Q: A phenylalanine sits amid the target's binding site, on a helix that also carries a methionine and several charged residues. How does the starting binder meet this surface? The target is a UBC core domain-containing protein from Boreoeutheria, and the design is an 81-residue minibinder.

Target: MLTPARRCLMKDFKRLQEDAPAGVSGAPSENNIMVWNADGTFKLTIELTEEYPNKPPTVRFVSKLFHPNVYADGSICLDILQNHWSPTYDVSSILTSIQSLLDEPNPNSPANSQARDYEKLEQSWRDC

Starting binder: NKKKKSKKVKKIKKQFKEIEEKFMAAYENNDSAAARAAFEELKELFDLIDDIDDDEDDDELLLRAFRMLLRFHKLLKRLEQ

Here is the predicted structure of the unmutated complex.
């Protein structure tokens, strides 16, 4: 029997085949369709629950990433994955938002103070 | 109703076999265009099954189609590397 969450993720996968963010691909794991792997210039796991899309999935970077908005354990400080989630978002929206975050760090969502401090120093050096 | 549904299921199962044979032959010959075409046929079959949405038998066919889509996606990534 297919639950609403499982039907939703199948449609998300088909949409990714048509409308994936540039340079990013994602697919459910063959062993568990509620766990996805996304590849590009980064690697993520995306864990969905039966409350998807009413609740956001859990998203985590697989490899260690030095970024102001990414925690040491790979979890991400991003509002759409937390208190600004909308049931209208899909996996493609999530991947697009994460790609944008990597390009432009958000000073209002600090998750790694060392990376934030290095970013400030590098920018100051470049501006001079 | 049961006889008409049984014929639809039998036709769908035949389409699965035909699509899988096309894809695997294309994969063995390193023919990424033909493999991609078979993948598109499977996406169309998925949509056809999704429109038949009355009971658990349709859910099983939909899940089978989806698992085949995932397998073909993985193989296409290898082929198009």
């Amino acid at each position: 029997m297919l639950t609403p969450a499982r039907r939703c993720l199948m449609k998300d996968f088909k949409r990714l085949q048509e409308d994936a963010p540039a340079g990013v691909s994602g697919a459910p794991s063959e062993n568990n369709i509620m766990v996805w792997n996304a590849d590009g210039t980064f690697k993520l796991t995306i864990e969905l629950t039966e409350e998807y899309p009413n609740k956001p999935p859990t998203v985590r970077f697989v490899s260690k990433l030095f970024h102001p908005n990414v925690y040491a354990d790979g979890s991400i400080c991003l509002d759409i994955l937390q208190n600004h989630w909308s049931p209208t978002y899909d996996v493609s929206s999530i991947l697009t938002s994460i790609q944008s975050l990597l390009d432009e760090p958000n000073p209002n969502s600090p998750a790694n103070s060392q990376a934030r401090d290095y970013e400030k120093l590098e920018q100051s050096w470049r501006d001079c | 109703n049961k006889k008409k549904k049984s014929k639809k299921v039998k036709k769908i199962k035949k389409q699965f076999k035909e699509i899988e044979e096309k894809f695997m032959a294309a994969y063995e010959n390193n023919d990424s265009a033909a493999a991609r075409a078979a993948f598109e046929e499977l996406k169309e079959l998925f949509d056809l099954i999704d429109d038949i949405d009355d009971d658990e038998d349709d859910d099983e066919l939909l899940l089978r189609a989806f698992r085949m889509l995932l397998r073909f996606h993985k193989l296409l990534k290898r082929l198009e590397q």

A: The structures and binding effects described here are all predicted rather than measured. On binder helix 3, Phe66, Leu70 and His73 gather around that phenylalanine, target Phe13, while Asp59, Leu62 and Leu63 meet target Leu2. On helix 2, Phe46 lies against target Met10 and Lys14, and Lys43, Asp47 and Asp50 form salt bridges with target Glu18, Lys14 and Arg7, respectively.

Q: What does methionine in place of Lys43 do on binder helix 2?

A: It brings a predicted gain, and this variant becomes the working design. The salt bridge to target Glu18 gives way to packing against target Lys14 and Gln17, and binder Leu63 picks up target Met10. Covering the carbon stems of polar side chains may be worth more here than the charge pair.

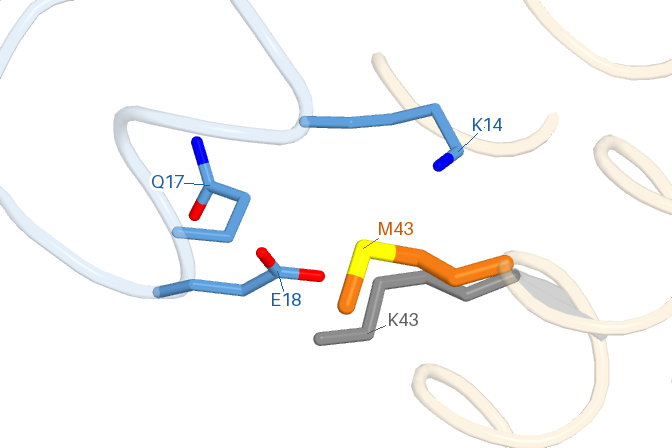
Methionine (orange) in place of Lys43 (gray), with target Lys14, Gln17 and Glu18 in blue. Dashes in these pictures mark polar contacts in a single prediction; some don't hold up in repeat predictions, and the text doesn't count them.

Q: And leucine in place of Asp50, farther along that helix?

A: The prediction is about level, so Asp50 stays. Leucine trades the salt bridge with target Arg7 for contact with target Lys11, and the two may roughly cancel.

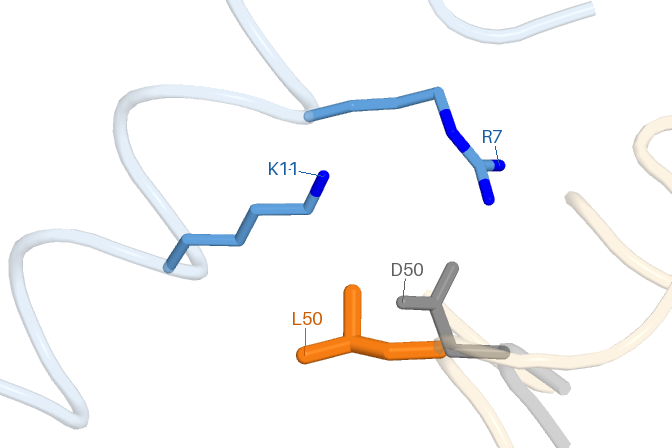
Leucine in place of Asp50, beside target Arg7 and Lys11.

Q: On binder helix 3, how does leucine in place of Phe66 fare?

A: That variant is far less likely to bind, by the model. The ring spans target Met10, Phe13, Pro28 and Ile33, whereas leucine reaches only Met10 and Ile33. Binder Phe46 and Leu63 also lose contacts. Leucine appears too small for this broad hydrophobic patch.

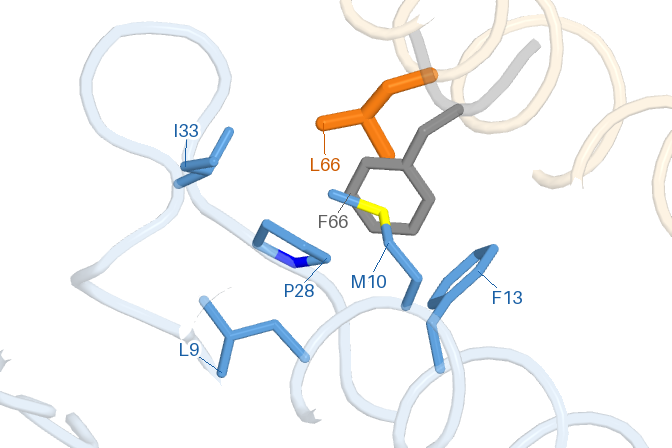
Leucine in place of Phe66, among target Met10, Phe13, Pro28 and Ile33.

Q: What about methionine in place of Glu56 together with serine in place of Lys77, both on helix 3?

A: The pair makes no clear predicted difference and is not kept. Position 56 has no lasting contact with the target in either form. Serine gives up the lysine's hydrogen bond to target Ser25, which suggests that bond contributes little.

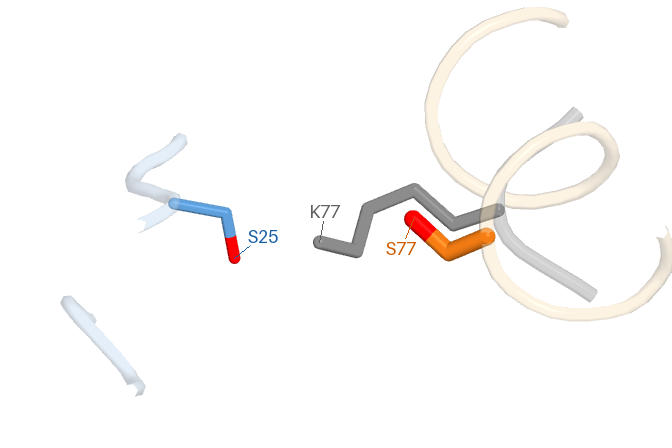
Serine in place of Lys77, near target Ser25.

Q: What comes of methionine in place of Leu70, on the same helix?

A: It roughly ties in the prediction, and Leu70 remains. Both side chains rest against target Phe13 and Pro28, so despite some rearranged contacts elsewhere, either hydrophobic residue seems to serve.

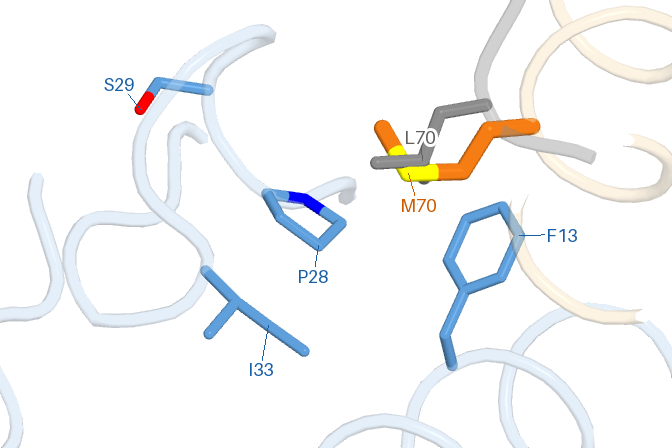
Methionine in place of Leu70, with target Phe13 and Pro28.

Q: And tyrosine in place of Leu62, earlier in helix 3?

A: The predicted effect is negative. Tyrosine still touches target Leu2, and helix 3 gains some contacts, but on helix 2, Phe39 and Met43 lose target Gln17 and Phe46 loses target Lys14. The rigid ring may be accommodated at the neighboring helix's expense.

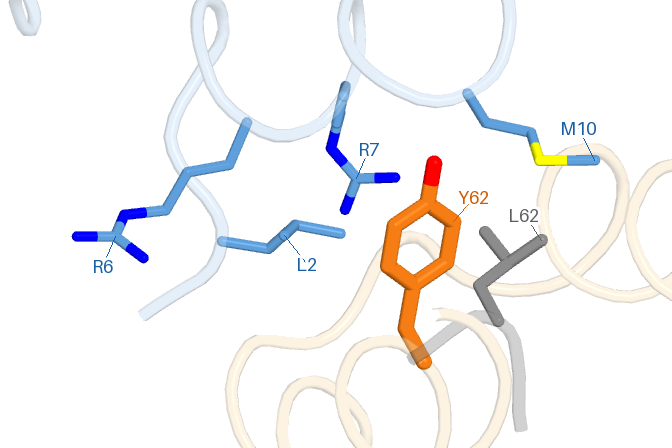
Tyrosine in place of Leu62, near target Leu2, Arg6, Arg7 and Met10.

Q: How about alanine in place of Leu69, also on helix 3?

A: It comes out behind in the prediction. Either residue only grazes target Phe13, so direct contacts do not explain the result. Binder Met43 loses target Gln17 and binder Phe46 loses target Lys14, hinting that the leucine helps position helix 2.

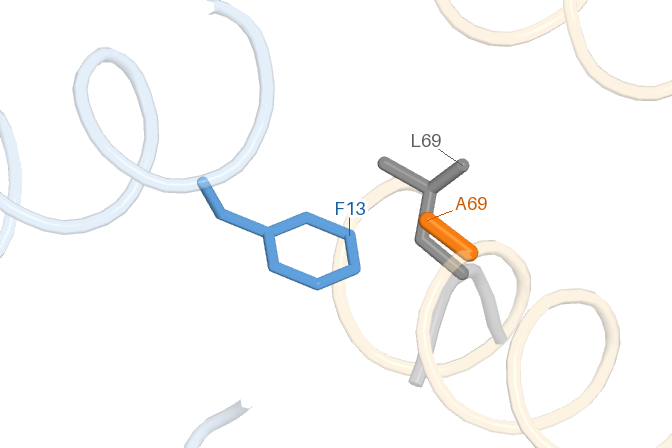
Alanine in place of Leu69, with target Phe13.

Q: What happens with tryptophan in place of Asp59, near the start of helix 3?

A: This step is a predicted loss. Aspartate touches target Met1 and Leu2, hydrogen-bonds to the Leu2 backbone and pairs with target Arg7. Tryptophan retains only packing against Leu2. Its bulk apparently cannot replace a small acid's well-placed polar bonds.

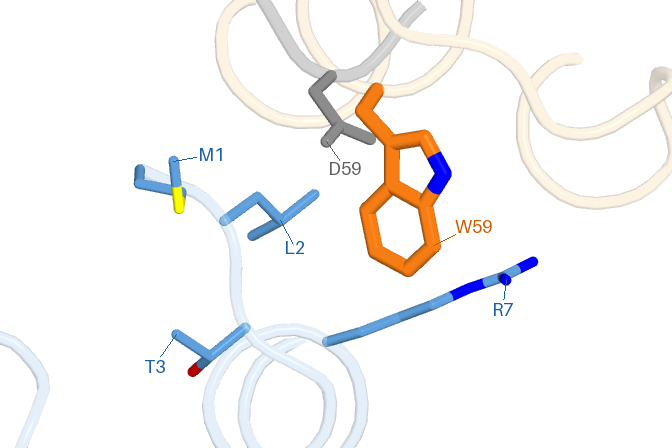
Tryptophan in place of Asp59, beside target Met1, Leu2 and Arg7.

Q: Toward that helix's other end, what about leucine in place of His73?

A: By the model, binding becomes less likely. Histidine lies against target Phe13 and hydrogen-bonds to target Gln17, while leucine hardly reaches either. The binder shifts, and its Asp59 loses hold of target Leu2. A ring that both packs and hydrogen-bonds probably helps set the orientation.

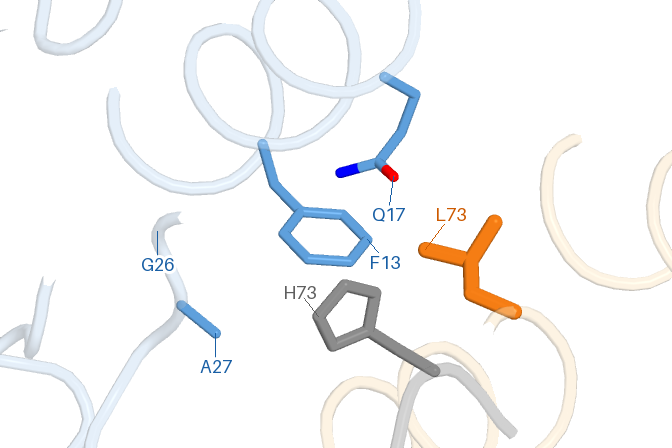
Leucine in place of His73, with target Phe13 and Gln17.

Q: What does lysine in place of Phe66 do?

A: The predicted loss is large. The binder can no longer be placed on the target with confidence, so there are no new contacts to read. A charged, flexible chain is presumably a poor match for the nonpolar patch the ring covers.

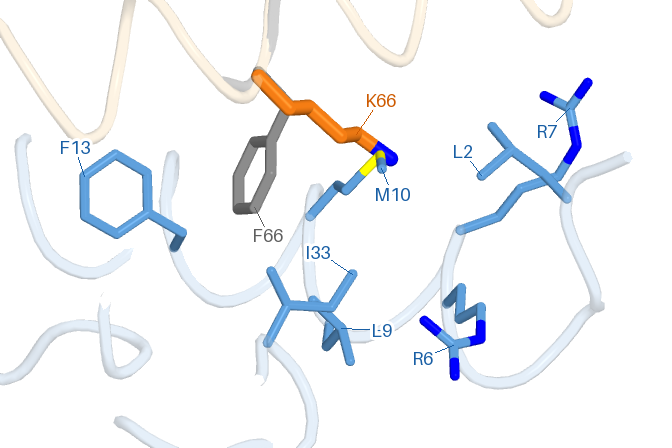
Lysine in place of Phe66, laid onto the earlier design's pose, with target Met10, Phe13 and Ile33.

Q: And tryptophan in place of Leu63, a helical turn away?

A: Predicted binding is essentially unchanged, and the substitution is not adopted. Leucine touches target Leu2 and Met10, whereas tryptophan touches Met10 and Ile33. There seems to be room for a large ring, but it only exchanges one neighbor for another.

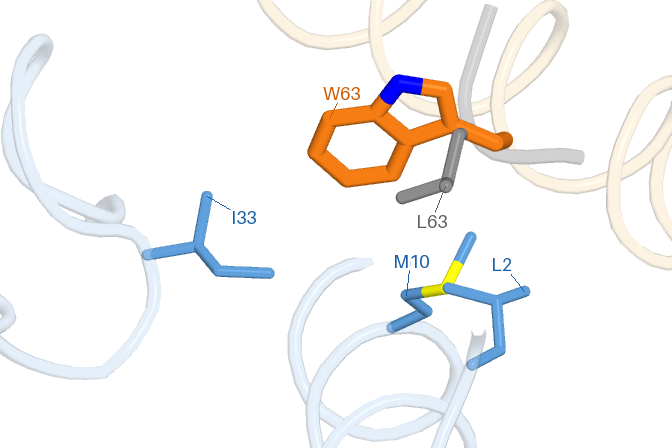
Tryptophan in place of Leu63, among target Leu2, Met10 and Ile33.

Q: Back on helix 2, how does glutamate in place of Phe46 compare?

A: It is about even in the prediction, so Phe46 stays. Packing against target Met10 and Lys14 is replaced by a salt bridge to that lysine, which plausibly compensates for the missing ring.

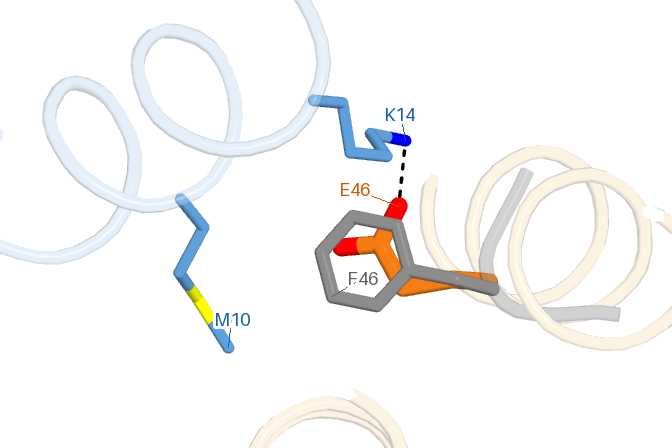
Glutamate in place of Phe46, beside target Met10 and Lys14.

Q: What about tryptophan in place of Asp54, in a binder loop, combined with valine in place of Phe66?

A: The predicted effect is strongly negative, and no reliable bound arrangement emerges. Beforehand, Asp54 only brushes target Arg7, while Phe66 covers the hydrophobic patch. The other results at position 66 make the small valine the likelier cause, though this step does not separate the substitutions.

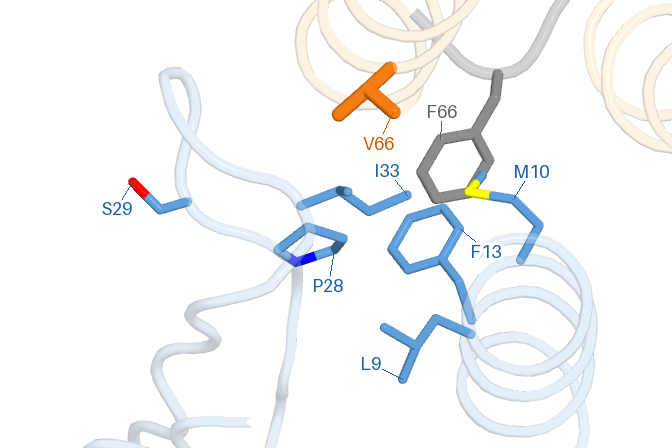
Valine in place of Phe66, among target Met10, Phe13, Pro28 and Ile33.

Q: How does methionine in place of Leu62 fare?

A: It comes out ahead in the prediction and joins Met43 in the working design. Where leucine meets only target Leu2, methionine also reaches target Arg7, Met10 and Lys11, and binder Phe46 gains contact with Lys11 too. An unbranched, flexible chain can probably follow the target helix in a way that leucine and tyrosine cannot.

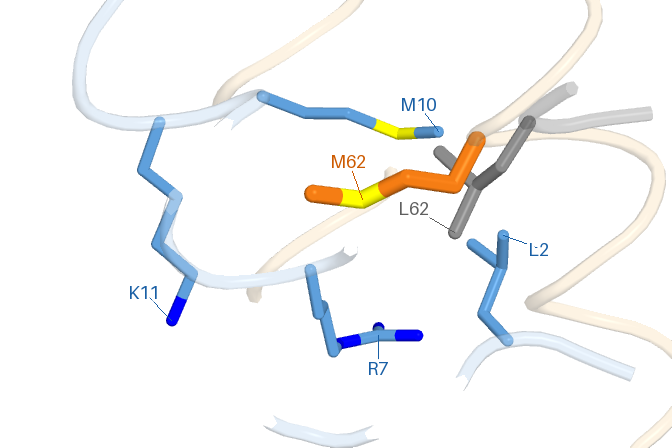
Methionine in place of Leu62, with target Leu2, Arg7, Met10 and Lys11.

Q: From there, what does alanine in place of Phe46 do?

A: The model makes it much less likely to bind. The ring now covers target Met10, Lys11 and Lys14, and alanine scarcely reaches that surface. Binder Met62 also loses target Arg7 and Lys11, and binder Phe66 loses target Ile33. Unlike glutamate earlier, alanine seems to offer nothing in return for the lost packing.

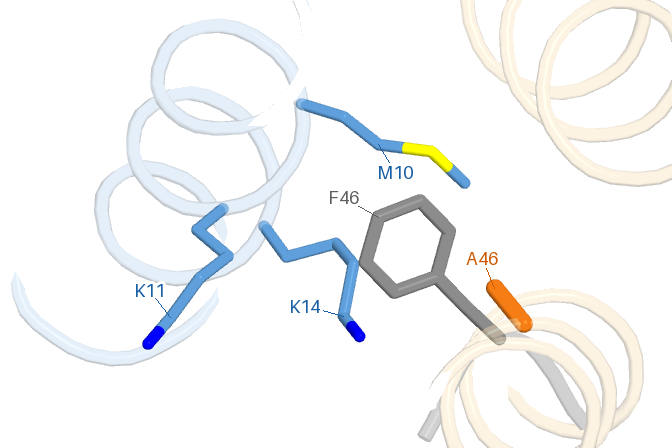
Alanine in place of Phe46, near target Met10, Lys11 and Lys14.

Q: And lysine in place of Phe46?

A: That gives a predicted loss. Of the ring's partners, lysine keeps only target Met10, and binder Asp50 loses a salt bridge with target Lys11. Positive charge is probably unwelcome beside target Lys11 and Lys14, consistent with glutamate being tolerated before Met62 arrives.

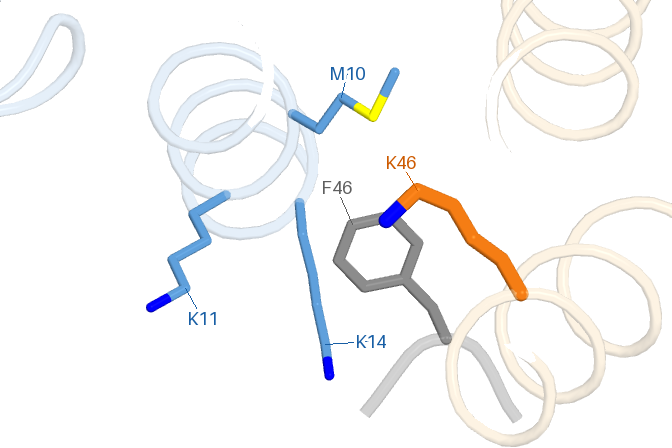
Lysine in place of Phe46, beside target Met10, Lys11 and Lys14.

Q: What follows from leucine in place of Phe46 plus asparagine in place of Leu69?

A: The pair falls far behind in the prediction. Leu46 retains only target Met10, and Asn69 keeps target Phe13 but not the contact Leu69 now makes with target Lys14. The binder also shifts. Uncovering Lys14 from both positions may contribute, but neither substitution can be blamed alone.

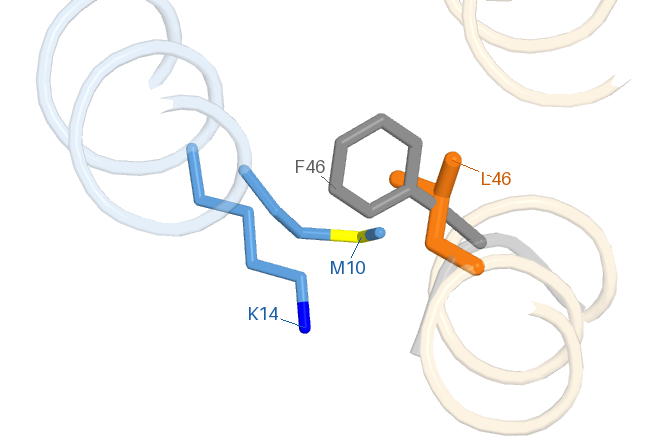
Leucine in place of Phe46, with the old binder laid onto the new pose, near target Met10 and Lys14.

Q: What about glutamine in place of Asp58 with glutamate in place of Leu63, both on helix 3?

A: The predicted effect is positive, and both enter the working design. Asp58 only skims target Arg7, and Gln58 has no persistent target contact. Leu63 by now makes just glancing contact with target Leu2 and Met10, whereas Glu63 settles against Met10, and binder Phe66 adds target Leu9. Glutamate may pack with its carbon stem while leaving its charge in water, but these modest changes do not establish which substitution helps.

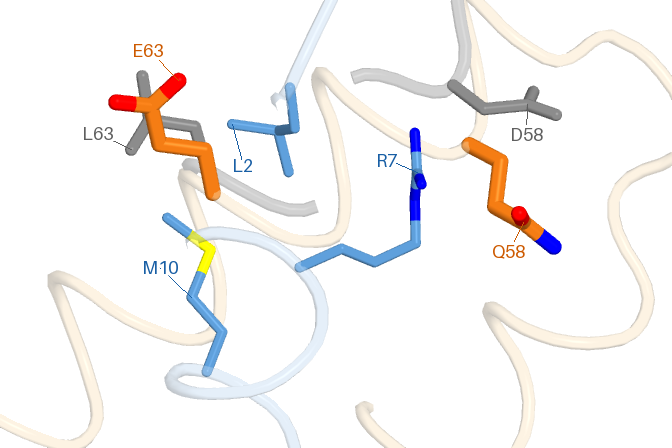
Glutamate in place of Leu63 and glutamine in place of Asp58, with target Leu2, Arg7 and Met10.

Q: Which design is best overall?

A: The one carrying Met43, Gln58, Met62 and Glu63. By the model, it is far more likely to bind than the starting binder, and its interface is predicted with confidence.

Final binder: NKKKKSKKVKKIKKQFKEIEEKFMAAYENNDSAAARAAFEELMELFDLIDDIDDDEDQDELMERAFRMLLRFHKLLKRLEQ

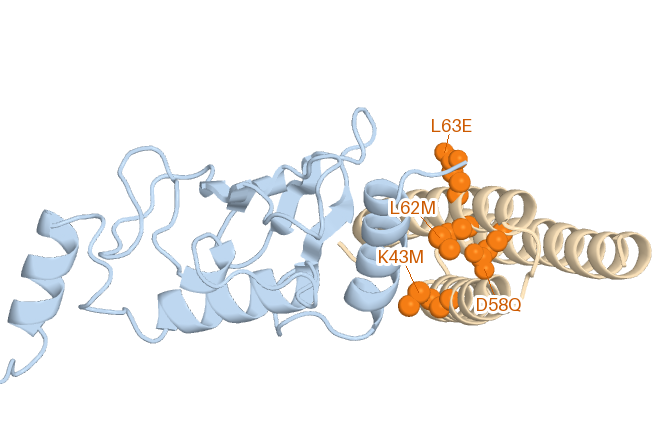
The whole final complex, with the target pale blue, the binder pale orange and side chains that differ from the start as orange spheres.

Q: So what does this target want from a binder?

A: The predictions favor a large aromatic side chain at binder position 66, where phenylalanine covers target Leu9, Met10, Phe13, Pro28 and Ile33. They also favor flexible methionines at 43 and 62, lying along the target helix and the stems of its charged residues. Position 46 suits a side chain that engages target Lys14, whether phenylalanine by packing or, in an earlier working design, glutamate by charge.

Around that center, they favor keeping binder Asp59 for target Arg7 and the Leu2 backbone, His73 for target Phe13 and Gln17, and Leu69 as apparent support. Binder positions 50, 63 and 70 are more forgiving. The predictions argue against smaller or positively charged residues at 66, alanine or lysine at 46, tyrosine at 62, trimming Leu69 to alanine, and exchanging the polar bonds at 59 or 73 for hydrophobic side chains.